Designing a minibinder for a DUF4905 protein

The target is a DUF4905 domain-containing protein from Chlorobiaceae, possibly a single domain of it.

Target sequence: MIHMEEKFSVCWRYHAGQGALVWQLMFTPAGDLVGQKRFSGSRQALFFCIDTLSGMVIRDDYLFFEHHHSSSAIEGGLTLLETTIGNLVYCSAGQLNSPEHQGIWAIDFRSGMVVWSRPDLVFVANLEDEFLVYHASVFAGFPERHFRLIDPFTGVDIRLPGADGLEVNALRGKAVQEEVRQQVTLPEFVMDGMTAERNALQRAGIAETTRCECIVQGALTVAALHEPARLPALWNSSLRVWKNDALVYADTLEEGVEKPGLNNFLIRSDKLYYLKGREELLCVALS

The starting binder, 64 residues long: DKLDFEEFYEIFRKLNIVYVFFQDEGDDYSTLRVYIRENGKLYRATVVFYYDEKGRLRYYIIYF

The site on the target combines nonpolar side chains, including Leu78, Leu80, Phe189, Trp235 and Leu262, with charged ones such as Glu188 and Arg211. All structures and binding outcomes here are computed, not measured. Each variant edits the best design so far, initially the starting binder, and is compared with it.

1. Q: What do Y9D and R13I do in the binder's helix, where both old residues touch target Phe189 and Tyr9 also contacts Arg211, Cys212 and Leu262? A: Predicted binding is much weaker. Asp9 forms a salt bridge with target Arg211, but binder Glu6 loses its own, Ile13 only grazes target Met191, and the binder shifts. Lost packing probably outweighs the new charge pair.

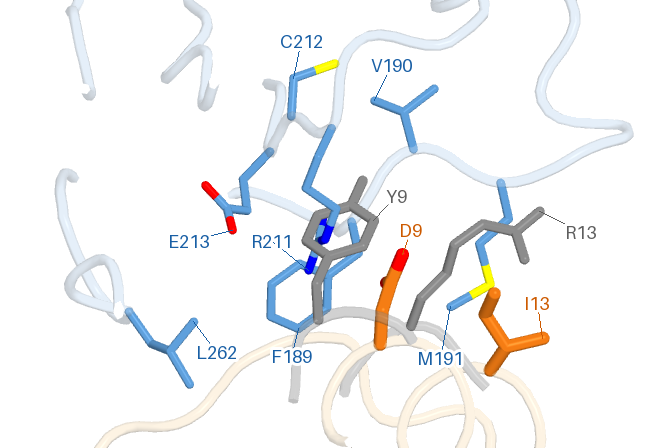
Y9D and R13I near target Phe189, Met191 and Arg211, with old side chains gray, new ones orange and target residues blue. In every panel, a dashed line is a polar contact in that particular model; some don't hold up in repeat predictions, and the text doesn't count them.

2. Q: What about Y43K, at a strand tyrosine that just brushes target Gln177? A: It is predicted to be harmless, but is not kept. Lys43 makes no lasting contact, suggesting this position contributes little.

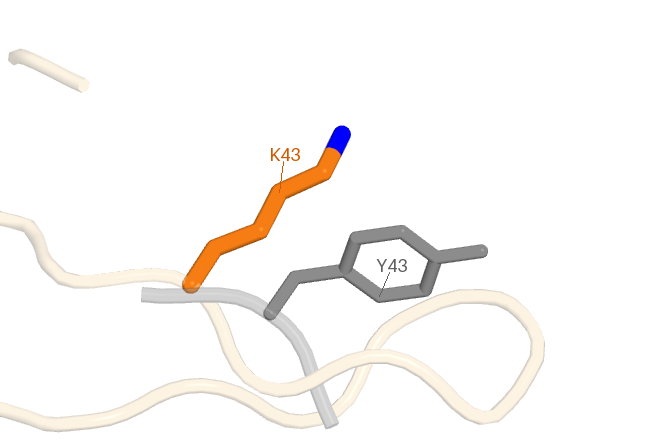
Y43K, with no target residue near enough to draw.

3. Q: Phe12 touches target Phe189 and Leu262, Arg13 touches Phe189, and Phe22 touches Leu78 and His101. What follows from F12Y, R13W and F22R? A: The set is predicted to be very harmful. Tyr12 keeps the same partners and Trp13 moves to target Met191. Arg22 gains backbone hydrogen bonds but lies near target Arg38, so repulsion may contribute.

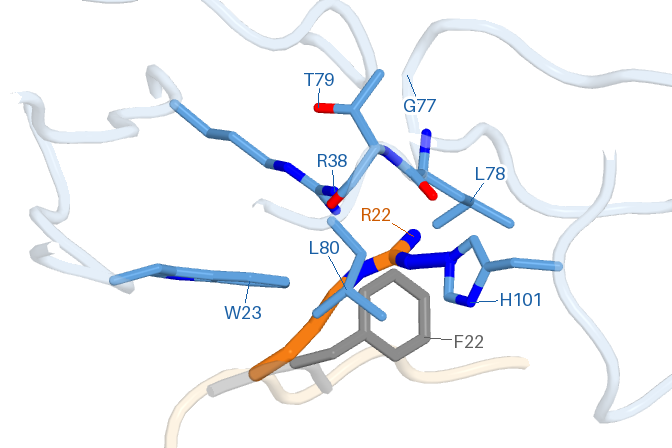
F22R among target Trp23, Arg38, Leu78, Leu80 and His101.

4. Q: Val18 skims the target's Leu186 to Glu188 stretch, and Glu25 has no steady partner. How do V18F and E25Q fare? A: Predicted binding is weaker. Phe18 rests against target Glu188, perhaps a poor match for a nonpolar ring. Gln25 stays free, and binder Asp24 loses its salt bridge to target Arg43.

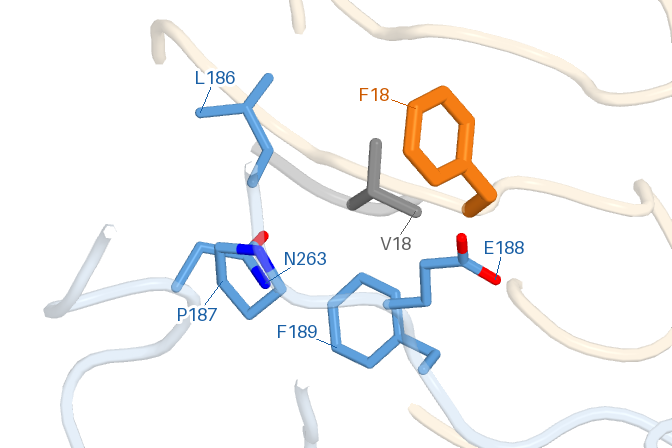
V18F beside target Pro187, Glu188 and Phe189.

5. Q: What happens with E6Q and R44I, where Glu6 pairs with target Arg211 and Arg44 with target Glu82? A: Together they are predicted to be harmful. Gln6 keeps a hydrogen bond to Arg211, while Ile44 hardly reaches the target. Losing both salt bridges is the likely cost.

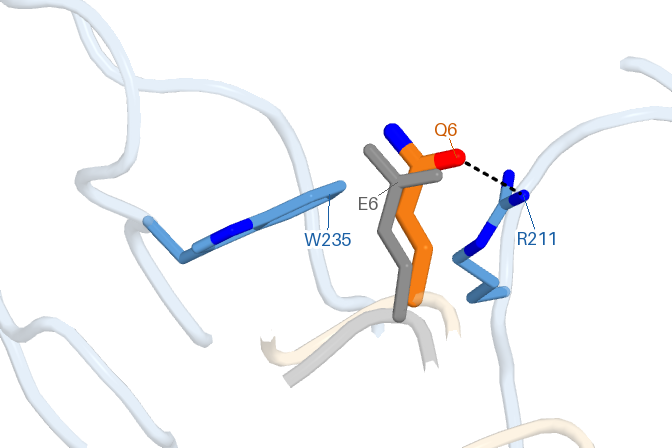
E6Q beside target Arg211 and Trp235.

6. Q: Arg37 forms a salt bridge with target Glu188. What does R37H do? A: Predicted binding weakens. His37 still hydrogen-bonds to Glu188, but a shorter, mostly neutral side chain probably cannot replace the charge attraction.

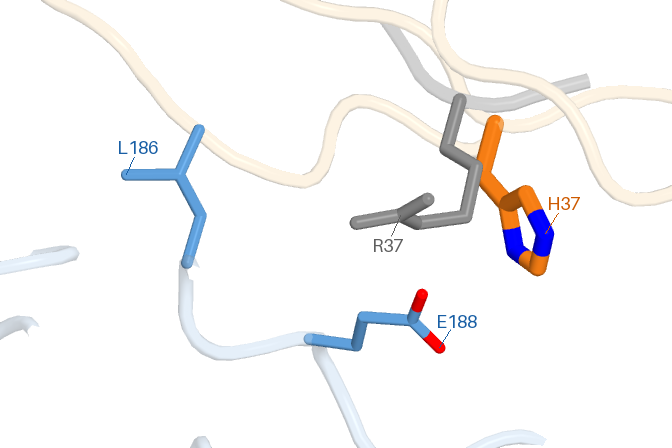
R37H near target Leu186 and Glu188.

7. Q: Phe5 lies against target His226, Trp235, Lys259, Pro260 and Leu262, Tyr9 against Phe189, Arg211 and Leu262, and Tyr29 has no steady partner. What comes of F5L, Y9W and Y29F? A: Predicted binding is stronger, and all three are carried forward. Leu5 adds target Arg211 while leaving Lys259 and Leu262, Trp9 reaches Met191, and Phe29 settles on Asn97 to Pro99. The binder shifts, and its Val18 pairs backbones with target Phe189. Better packing may be responsible, though no single edit can be credited.

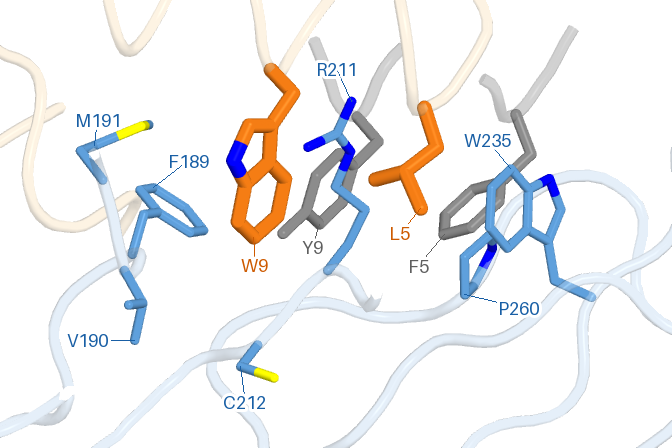
F5L and Y9W near target Phe189, Met191, Arg211 and Trp235.

8. Q: Helix residue Phe8 now has no steady target contact. What is the effect of F8K? A: The edit is predicted to be helpful and is kept. Lys8 only brushes target Leu262, so the contacts do not explain the gain. Lysine may simply suit an exposed position better.

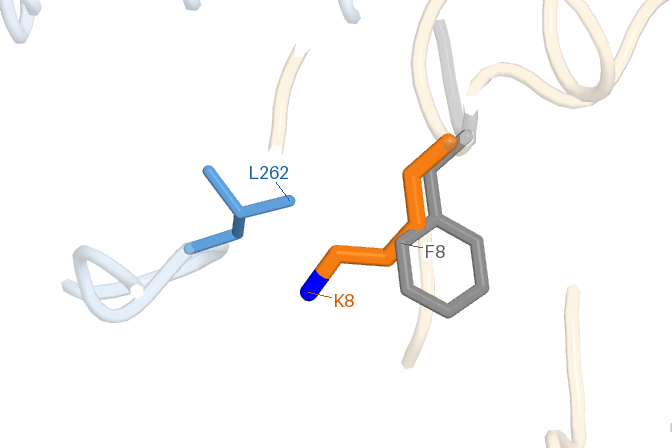
F8K near target Leu262.

9. Q: What does F22E do where the ring rests on target Leu78, Thr79, Leu80 and His101? A: Predicted binding is weaker. Glu22 hydrogen-bonds to His101 and touches target Trp23 and Leu80, but leaves Leu78 and Thr79. This leucine-lined patch probably prefers a nonpolar ring to a charge.

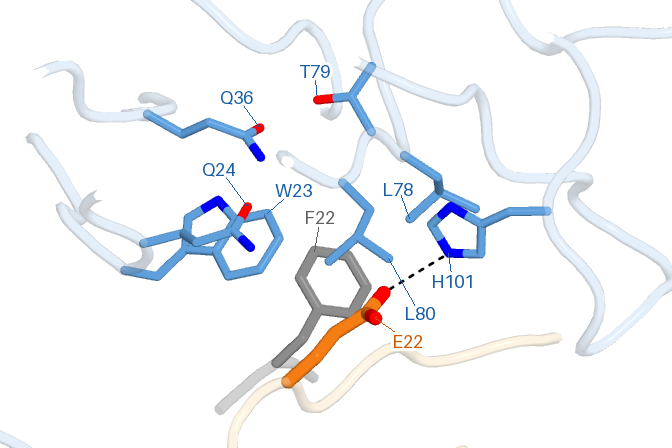
F22E among target Trp23, Leu78, Leu80 and His101.

10. Q: Val20 touches target Phe189 and bonds through its backbone to Asn263, while Arg44 now leans on Glu178. How do V20W and R44T fare? A: The pair is predicted to be harmful. Trp20 adds target Leu262 and Thr44 hydrogen-bonds to Gln177, but binder Arg33 loses hydrogen bonds to target Pro99 and His101. The bulkier ring may unsettle the fit.

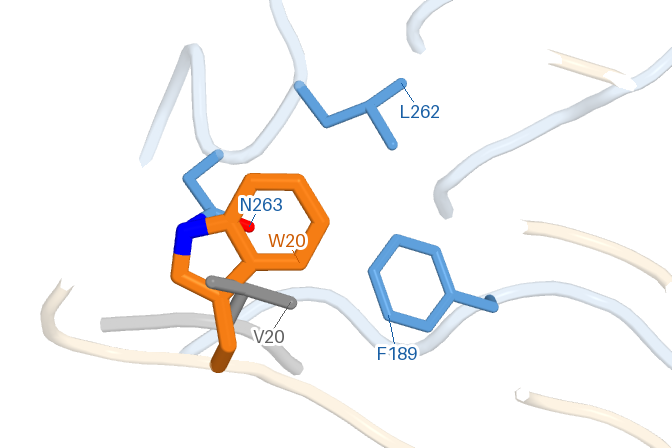
V20W beside target Phe189, Leu262 and Asn263.

11. Q: Gln23 touches target Trp23, Phe29 touches Ser98 and Pro99, and Phe64 makes a backbone bond to Arg172. What about Q23R, F29Y and F64M? A: They weaken predicted binding. Arg23 adds a backbone hydrogen bond to Trp23, but Tyr29 and Met64 both lose hold of the target, a plausible cause.

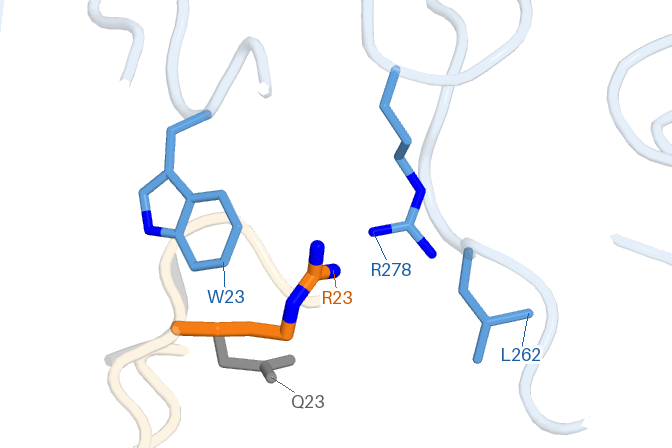
Q23R near target Trp23, Leu262 and Arg278.

12. Q: Leu42 bonds to target Gln177 through its backbone. What does L42K change? A: Predicted binding is about the same, and the edit is not adopted. Lys42 keeps that bond and adds a salt bridge to target Glu179, which may gain little in competition with water.

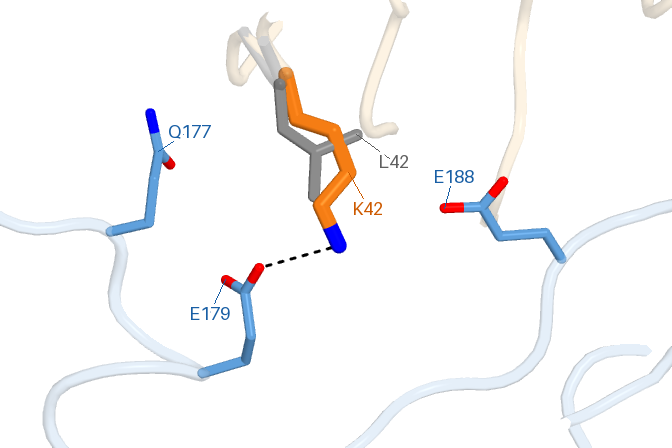
L42K near target Gln177, Glu179 and Glu188.

13. Q: What happens with F12I, where the helix ring meets target Phe189? A: It is predicted to be harmful. Ile12 still touches Phe189 and adds target Met191, but binder Leu5 loses target Arg211. Ring-to-ring packing may matter, and branched isoleucine is less suited to a helix.

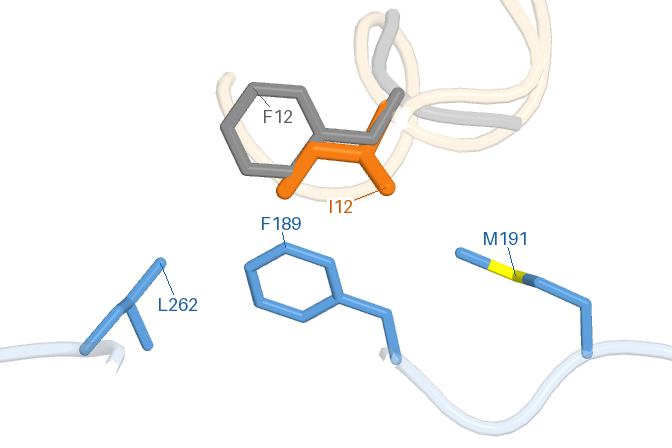
F12I near target Phe189, Met191 and Leu262.

14. Q: Glu6 pairs with target Arg211, Phe22 covers the Leu78 patch, and Phe64 bonds to Arg172. What do E6A, F22W and F64Y do? A: Predicted binding is weaker. Trp22 retains most of the patch, but Ala6 and Tyr64 scarcely reach the target. The lost salt bridge is one likely contributor.

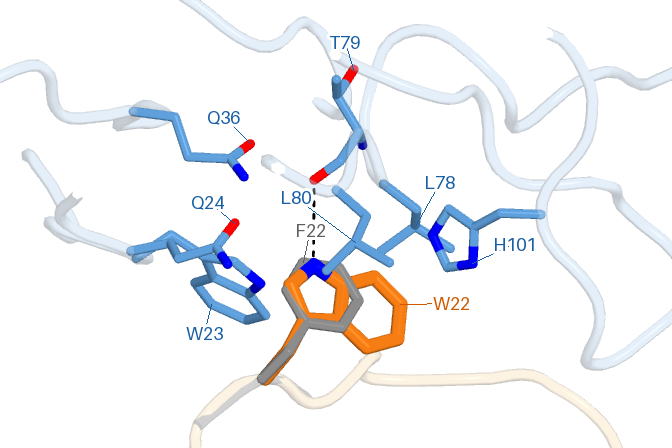
F22W among target Leu78, Thr79, Leu80 and His101.

15. Q: How do F12L and F22R fare, replacing the rings on target Phe189 and the Leu78 patch? A: The combination is predicted to be harmful. Leu12 stays on Phe189, while Arg22 hydrogen-bonds to target Gln24, Gln36 and Thr79 but leaves Leu78 and His101. Polar bonds seem not to repay the lost aromatic packing.

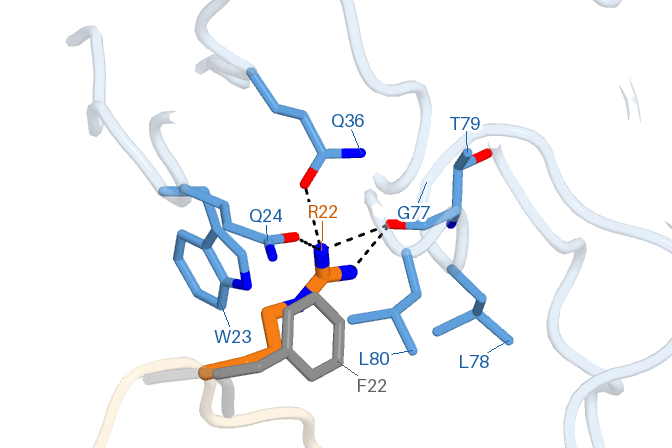
F22R near target Trp23, Gln24, Gln36, Thr79 and Leu80.

16. Q: Lys2 grazes target Lys259, Phe29 rests on Ser98 and Pro99, and Arg37 pairs with Glu188. What follows from K2R, F29W and R37L? A: Predicted binding weakens. Arg2 and Trp29 keep the same partners, but Leu37 loses contact. As with histidine there, the missing salt bridge is the probable cost.

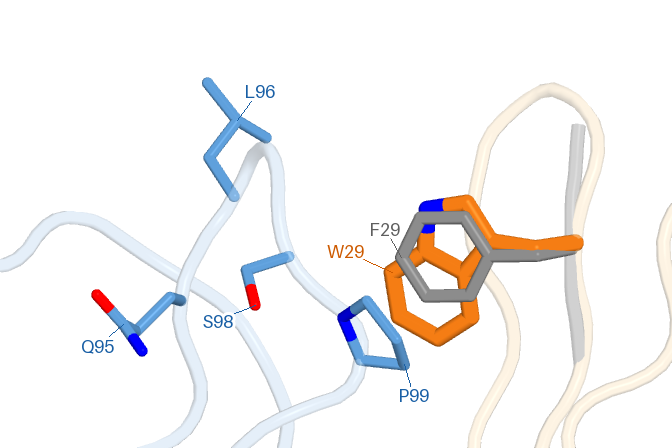
F29W near target Gln95, Ser98 and Pro99.

17. Q: Tyr19 lies against target Leu186, Pro187 and Asn263, and loop residue Gly26 has no steady partner. What do Y19N and G26F do? A: Predicted binding is stronger, and both are kept. Asn19 hydrogen-bonds to Asn263 and the backbone of Pro187, Phe26 rests on target Gly77, and binder Asp24 regains its salt bridge to target Arg43. Either edit could account for the gain.

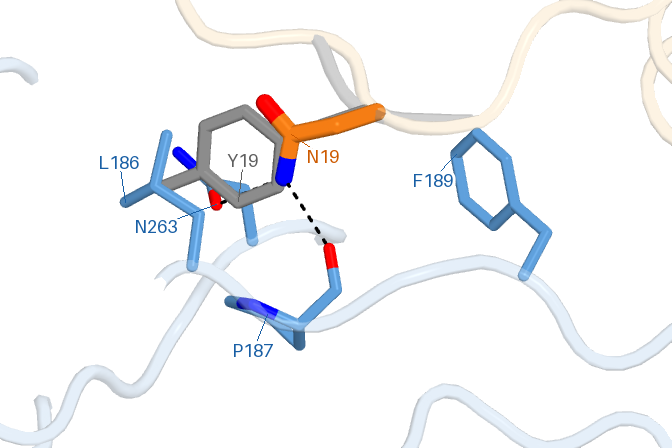
Y19N among target Leu186, Pro187, Phe189 and Asn263.

The best design overall is variant 17, carrying F5L, F8K, Y9W, Y19N, G26F and Y29F. Its interface is confidently modelled, and its predicted binding is much stronger than the starting binder's.

Final sequence: DKLDLEEKWEIFRKLNIVNVFFQDEFDDFSTLRVYIRENGKLYRATVVFYYDEKGRLRYYIIYF

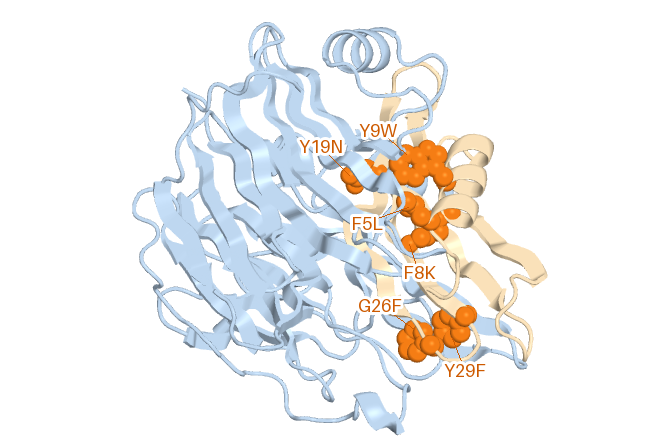
The final complex, with the target pale blue, the binder pale orange and side chains that differ from the start as orange spheres.

The predictions favor a binder helix with a nonpolar face: Leu5 against target Trp235, and Trp9 and Phe12 around target Phe189, with lysine preferred to phenylalanine at position 8. Along the binder's first strand, they favor backbone bonds from Val18 and Val20, hydrogen-bonding Asn19, and Phe22 on target Leu78 and Leu80. Binder Phe26 and Phe29 add packing on target loops, while Glu6 and Arg37 supply opposite charges to target Arg211 and Glu188. The support for Phe12, Phe22, Arg37 and Lys8 comes from single edits; the rest is less certain. The predictions argue against charge at binder position 22, trading away the ring at 12, removing the charge at 37, and assuming that an extra salt bridge will make up for lost packing.